Side-chain changes in a minibinder against a staphylococcal acetyltransferase

The target was a GNAT family acetyltransferase from Staphylococcus.

Target sequence: MKVITIEDEIWLNEIAKIHEYLISENESNYQVTTTSISLRYEMLKARLKYSQDAIFVSEQNTTLEGFIWAHYEPQMSVVQIEVLYVKPEYRKQSIATHLKNTIEEWAISIGATVIESTVNIDNHSMIQLNNHLGYHTTHLKMTKNLKGKNE

Starting binder sequence: MTEEEKEELKLQMDRQALKIWEFERKYFSVKRNGGPGSEYMLQKFKALKQEAEDEYFRLKAIYENN

Predicted complex (target, then binder):
């Protein structure tokens, strides 16, 4: 695992690009542009510089396999996982497990008492991995669409 | 522009980048969670994010043209 700092510009630019595409996959109105990627890159650097954030990369011969980014909120003694991503071609190699183990070790070292992850209900493999690693579901968000009632 | 002025401008740009991230995170949190007043809060965080983006690019134009 590689620890990412603000000097790791190539890694941070690739992470910014991946993060932008992850957002666009979940938000139909979100446009990924050269400008938006550049802004995401600057936001990542600012977070590493001014906040208690960590980014770890799993790489093979300078090729990104996946990454994890987490933020420590010291007032609550909580680490929040912001992003965990493994490239499709590198899945089923325990990379996600290794990244989560690494970020949990970091969280313990910085003084966190709780680590949190928000997972889509449809992401069954991540839910299963989290259960295996000792995470517990605390809340479920349930919604009902009322727009059909007024149409 | 001096190197000190450039570094101060870069610091101001960094502060805007942190605001953009913060308001975007709040926007997506409200969108995910919903509840009473969520429409107002979505508009509020969207506007605050846009203000920070506008200021970031204003500063960036000054930084790159000097």
């Amino acid at each position: 695992m590689k620890v990412i700092t603000i000097e790791d510009e190539i890694w941070l630019n690739e992470i910014a690009k991946i993060h932008e595409y992850l957002i666009s996959e979940n938000e139909s109105n979100y446009q990924v542009t050269t400008t938006s990627i550049s802004l995401r890159y600057e936001m990542l650097k600012a977070r590493l510089k001014y906040s208690q954030d960590a980014i770890f990369v799993s790489e093979q011969n300078t090729t990104l396999e996946g990454f994890i980014w987490a933020h420590y909120e010291p007032q609550m003694s909580v680490v929040q996982i912001e992003v965990l991503y493994v490239k499709p071609e590198y899945r089923k190699q325990s990379i996600a497990t290794h990244l989560k183990n690494t970020i949990e070790e970091w969280a313990i070292s910085i003084g966190a008492t709780v680590i949190e992850s928000t997972v889509n209900i449809d992401n069954h493999s991540m839910i299963q991995l989290n259960n295996h690693l000792g995470y517990h579901t605390t809340h479920l968000k349930m919604t009902k669409n009322l727009k059909g009632k007024n149409e | 522009m001096t190197e000190e002025e450039k570094e101060e401008l870069k610091l101001q740009m960094d502060r805007q980048a942190l605001k953009i991230w913060e308001f975007e995170r709040k926007y997506f949190s409200v969108k995910r969670n919903g509840g009473p007043g969520s429409e107002y809060m979505l508009q509020k965080f969207k506007a605050l994010k846009q203000e920070a983006e506008d200021e970031y690019f204003r500063l960036k134009a000054i930084y790159e043209n000097n």

All structures and binding effects described here were predicted by computation, not measured in a laboratory.

The first mutant carried F57Y, in the binder's second helix, where Phe57 rested against the target's Thr35 and Leu39. Compared with the starting design, its predicted binding was judged better. Tyr57 kept the contact with Thr35 but no longer leaned on Leu39. An added hydroxyl may suit a ring lying beside a polar threonine, although no new hydrogen bond appeared and the contacts did not explain the gain. This mutant became the current lead.

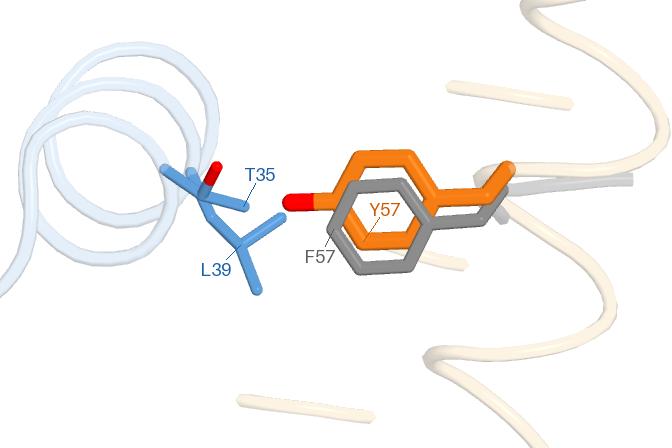
F57Y with the target's Thr35 and Leu39, showing the old side chain in gray, the new one in orange and target residues in blue. Dashes in these pictures mark polar contacts in a single prediction; the text follows the consensus of the predictions, so the two can differ.

E53D shortened the binder's Glu53, a second-helix residue that lay against the target's Leu39. This mutant was predicted to be a weaker binder than the current lead. Asp53 hardly reached Leu39, and two interactions disappeared elsewhere: the salt bridge from binder Asp14 to target Lys49, and a backbone hydrogen bond from binder Arg32 to target Lys141. Aspartate keeps the charge of glutamate with one less methylene, so the lost reach toward the leucine probably mattered. The change was dropped.

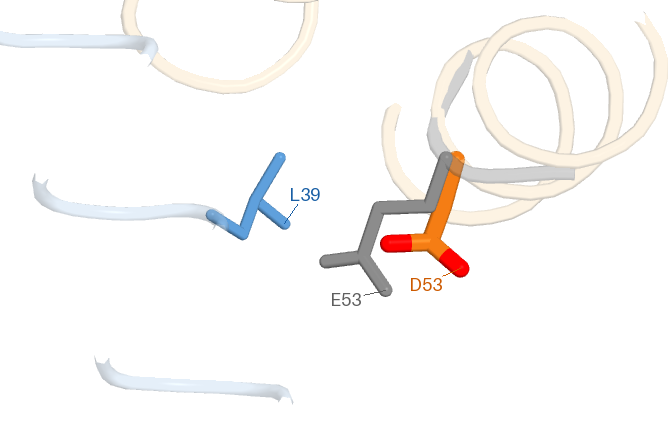
E53D beside the target's Leu39.

In the first helix, A17L replaced the binder's Ala17, whose methyl group touched the target's Met43. With this change, predicted binding went up. Leu17 still met Met43 and also reached the target's Glu42 and Ala46, suggesting that it filled space along the target helix that alanine had left empty. Nearby, target Glu42 lost both a salt bridge with binder Lys10 and an unfavorable closeness to the negative charge of binder Asp14. The current lead now carried A17L/F57Y.

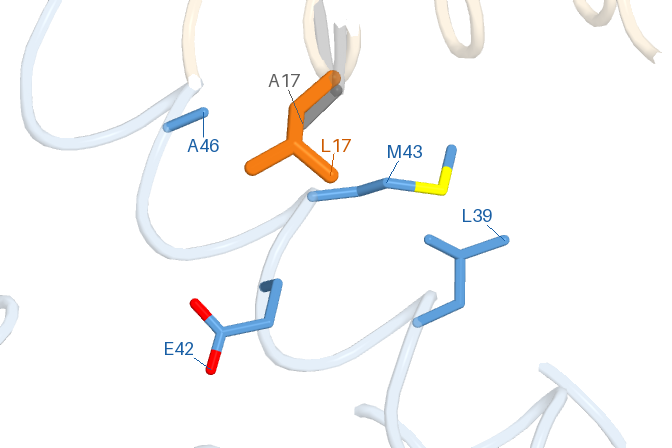
A17L with the target's Leu39, Glu42, Met43 and Ala46.

L11F put an aromatic ring in place of the binder's Leu11, which sat in the first helix against the target's Tyr50. The calculation placed this mutant level with the current lead. Phe11 also lay against Tyr50, while binder Trp21 lost its contact with target Leu44 and its hydrogen bond to the backbone of target Met43. The ring may have offered nothing beyond leucine, or those losses may have cancelled a small gain. Leu11 stayed.

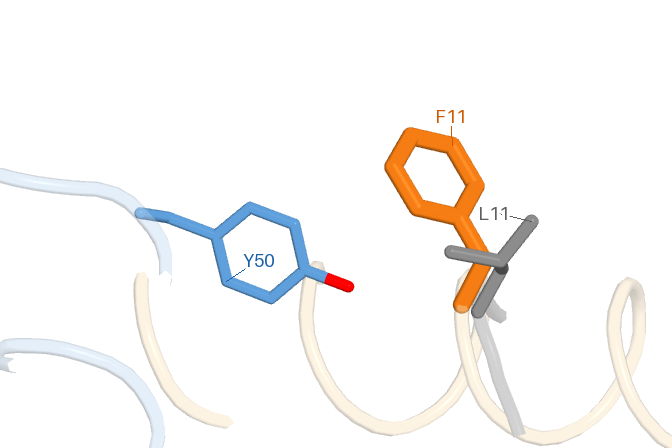
L11F beside the target's Tyr50.

R15M changed the binder's Arg15, a first-helix residue with no lasting hold on the target. The prediction was that it left binding unchanged. Met15 settled against the target's Tyr50, but the binder's Leu11, Asp14 and Leu18 had flanked that ring from the start, so another neighbor may have had little surface left to bury. The change was not kept.

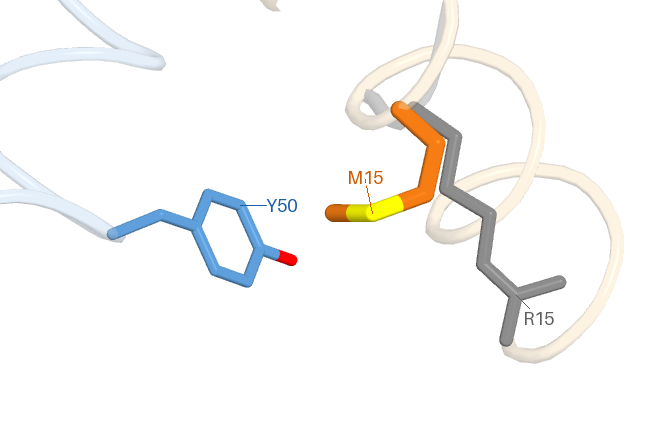
R15M and the target's Tyr50.

I20L moved the branch point of the binder's Ile20, which met the target's Leu39 and Met43 from the first helix. Against the current lead, the mutant's computed binding was judged equivalent. Leu20 touched the same residues, suggesting that this nonpolar patch accepted either shape of a side chain this size. Ile20 was retained.

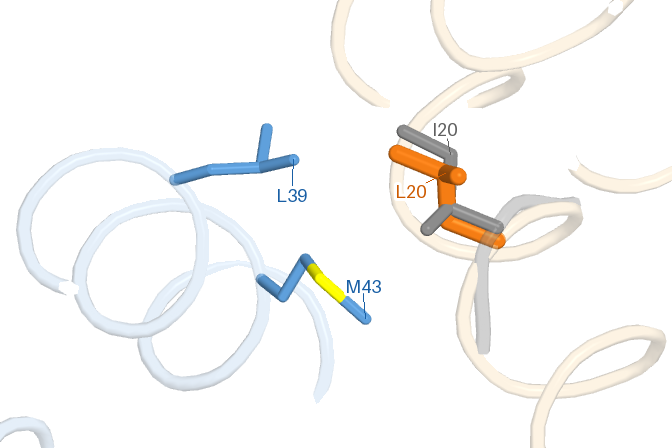
I20L with the target's Leu39 and Met43.

K26E reversed the charge of the binder's Lys26, which lay in the first helix without a regular partner on the target. In predicted binding, this mutant was no different from the current lead. Glu26 found no partner either, and the position was probably too far from the target for its charge to count. The change was set aside.

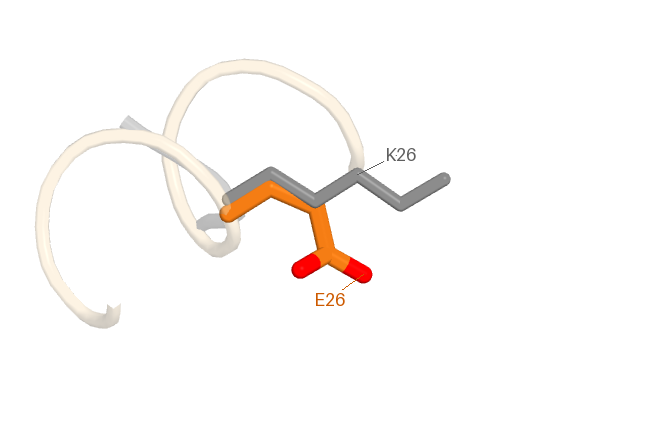
K26E, with no target residue near enough to be drawn.

R25Q exchanged the neighboring binder residue, Arg25, which also lacked a persistent target contact, for a neutral amide. Modelled binding stayed put. Gln25 only brushed the target's Glu82. Because the arginine had formed no stable salt bridge with that acid, removing its charge presumably cost little. The current lead kept Arg25.

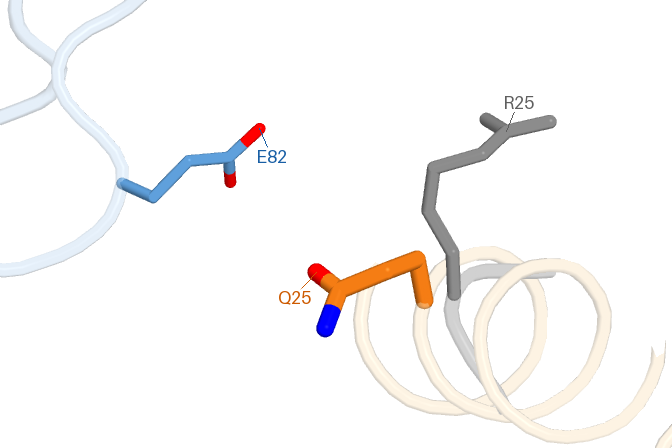
R25Q near the target's Glu82.

R32H altered the binder's Arg32, late in the first helix, whose backbone formed a hydrogen bond with the target's Lys141. The prediction put this mutant on a par with the current lead. His32 made a hydrogen bond to the target's Glu27 instead, so one polar interaction seemed to have been traded for another of similar worth. The change was not carried forward.

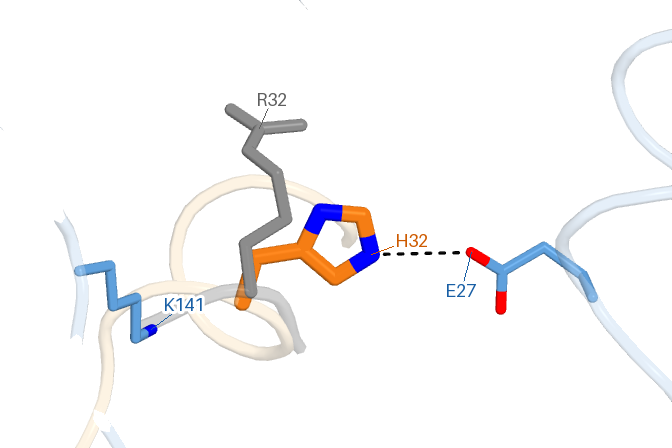
R32H with the target's Glu27 and Lys141.

E24W placed tryptophan at the binder's Glu24, a first-helix residue that formed a salt bridge with the target's Arg40. The calculation suggested that this weakened binding. Trp24 lay against the target's Tyr30, and the salt bridge was gone. The aromatic contact apparently could not make up for depriving Arg40 of its opposite charge, a reminder that a larger side chain need not be a better partner. Glu24 remained.

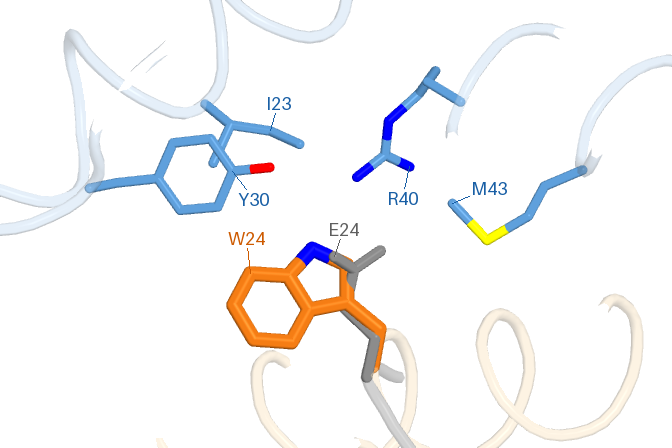
E24W with the target's Ile23, Tyr30, Arg40 and Met43.

L11I swapped the binder's Leu11, which touched the target's Tyr50, for its isomer. When the mutant was compared with the current lead, its predicted binding was judged about equal. Ile11, which branches closer to the backbone, only grazed Tyr50. That the contact could loosen without a clear penalty suggested it contributed little. The change was not adopted.

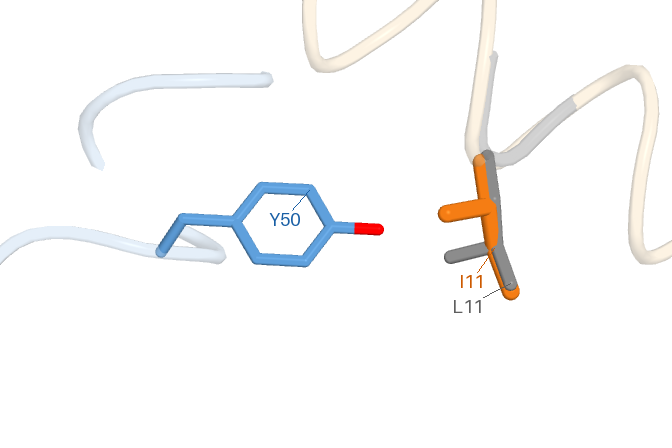
L11I beside the target's Tyr50.

N33E introduced an acid at the binder's Asn33, near the end of the first helix, where the asparagine formed a hydrogen bond with the target's Lys141. This mutant was expected to bind much like the current lead. Glu33 made only glancing contact with Lys141. A loose attraction between opposite charges may have offset the lost hydrogen bond, or that bond may have been worth little. Asn33 stayed.

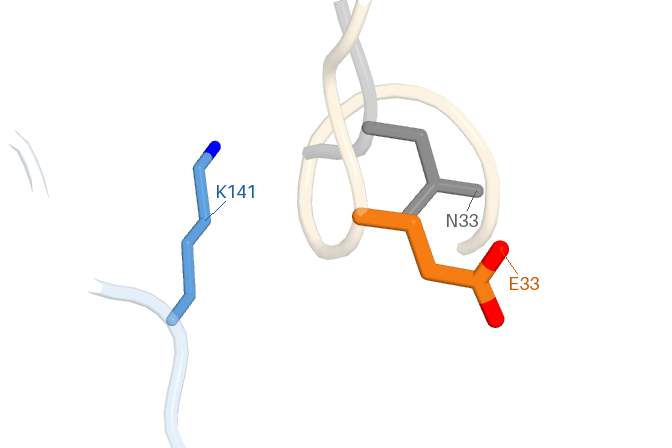
N33E and the target's Lys141.

L11M gave the binder a flexible, unbranched side chain where Leu11 met the target's Tyr50. Computed binding held steady. Met11 made no consistent contact with the target at all. With phenylalanine, isoleucine and methionine all faring like leucine, position 11 appeared to be a tolerant edge of the interface. The current lead was unchanged.

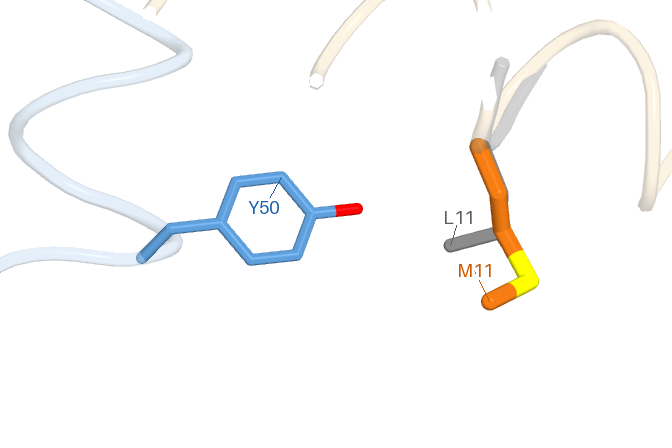
L11M with the target's Tyr50.

E53I replaced the binder's Glu53, lying against the target's Leu39, with a branched hydrocarbon. The calculation placed this mutant above the current lead. Ile53 kept the contact with Leu39, and the binder's Tyr57 now rested on that leucine too. Together with E53D, this suggested that the position needed nonpolar carbon within reach of Leu39: aspartate supplied too little, glutamate some, and isoleucine more, with no charge to accommodate. The current lead became A17L/E53I/F57Y.

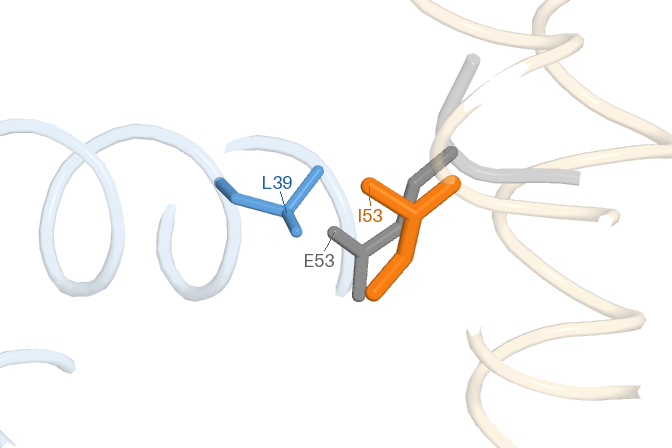
E53I beside the target's Leu39.

N33E was then made in this new lead, where the binder's Asn33 formed a backbone hydrogen bond with the target's Lys141. The prediction was that binding remained about the same. Glu33 preserved the backbone bond and added a salt bridge to Lys141. Charge pairs exposed to water often yield little net benefit, which could explain why N33E was neutral both with and without the bridge. The change was left out.

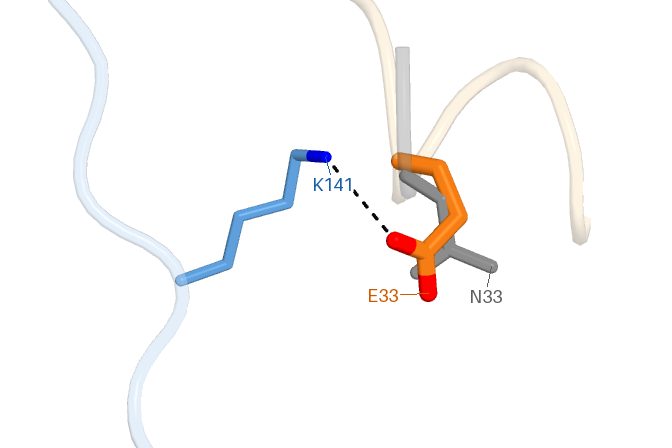
N33E in the A17L/E53I/F57Y background, with the target's Lys141.

E3K reversed the charge of the binder's Glu3, at the start of the first helix, which had no sustained contact with the target. Set against the current lead, its modelled binding was judged equivalent. Lys3 likewise stayed clear of the target, probably the reason its charge made no difference. A hydrogen bond appeared far away between binder Tyr27 and target Glu27, without evident benefit. Glu3 was retained.

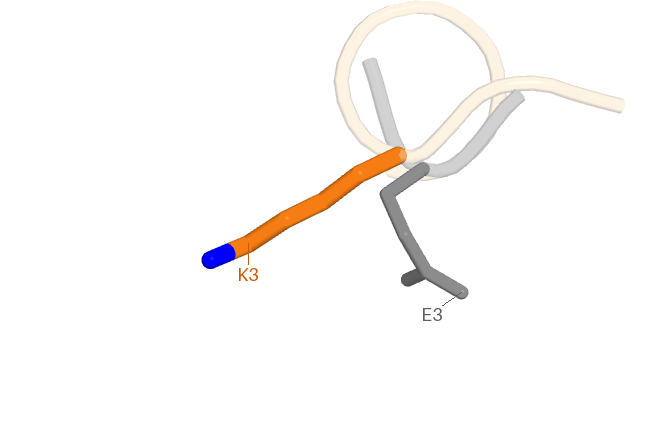
E3K, with no target residue close enough to be shown.

The best design overall was A17L/E53I/F57Y. It was predicted to bind far better than the starting design, and its interface was modelled with confidence.

Final binder sequence: MTEEEKEELKLQMDRQLLKIWEFERKYFSVKRNGGPGSEYMLQKFKALKQEAIDEYYRLKAIYENN

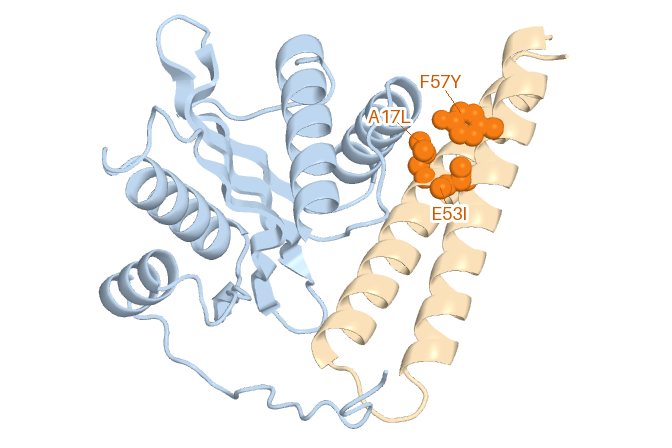
The whole final complex, with the target in pale blue, the binder in pale orange and the side chains changed by A17L/E53I/F57Y as orange spheres.

Taken together, the predictions favored a binder that covered the target helix running from Leu39 to Tyr50 with mostly nonpolar side chains. At binder position 17, leucine did better than alanine, spanning the target's Glu42, Met43 and Ala46. Isoleucine was preferred at position 53 and tyrosine at 57, and in the final model they joined the binder's Tyr56 and Ile20 around target Leu39. Leucine served equally well at position 20. The binder's Leu18 lay against target Ala46, Arg47 and Tyr50, while its Trp21 nestled among target His19, Arg40, Met43, Leu44, Arg47 and Trp69. Leu18, Trp21 and Tyr56 were never changed, so their importance was inferred from the structures alone.

Around that core, the predictions favored keeping an acid at binder position 24, opposite target Arg40. The final model also held salt bridges from binder Asp14 to target Lys49 and from binder Lys31 to target Glu27, neither tested directly. The changes tried at binder positions 3, 11, 15, 25, 26, 32 and 33 made little difference, even when they added a contact. The moves to avoid, according to the predictions, were shortening position 53 to an acid that scarcely reached target Leu39 and giving up the charge partner of target Arg40 for aromatic bulk.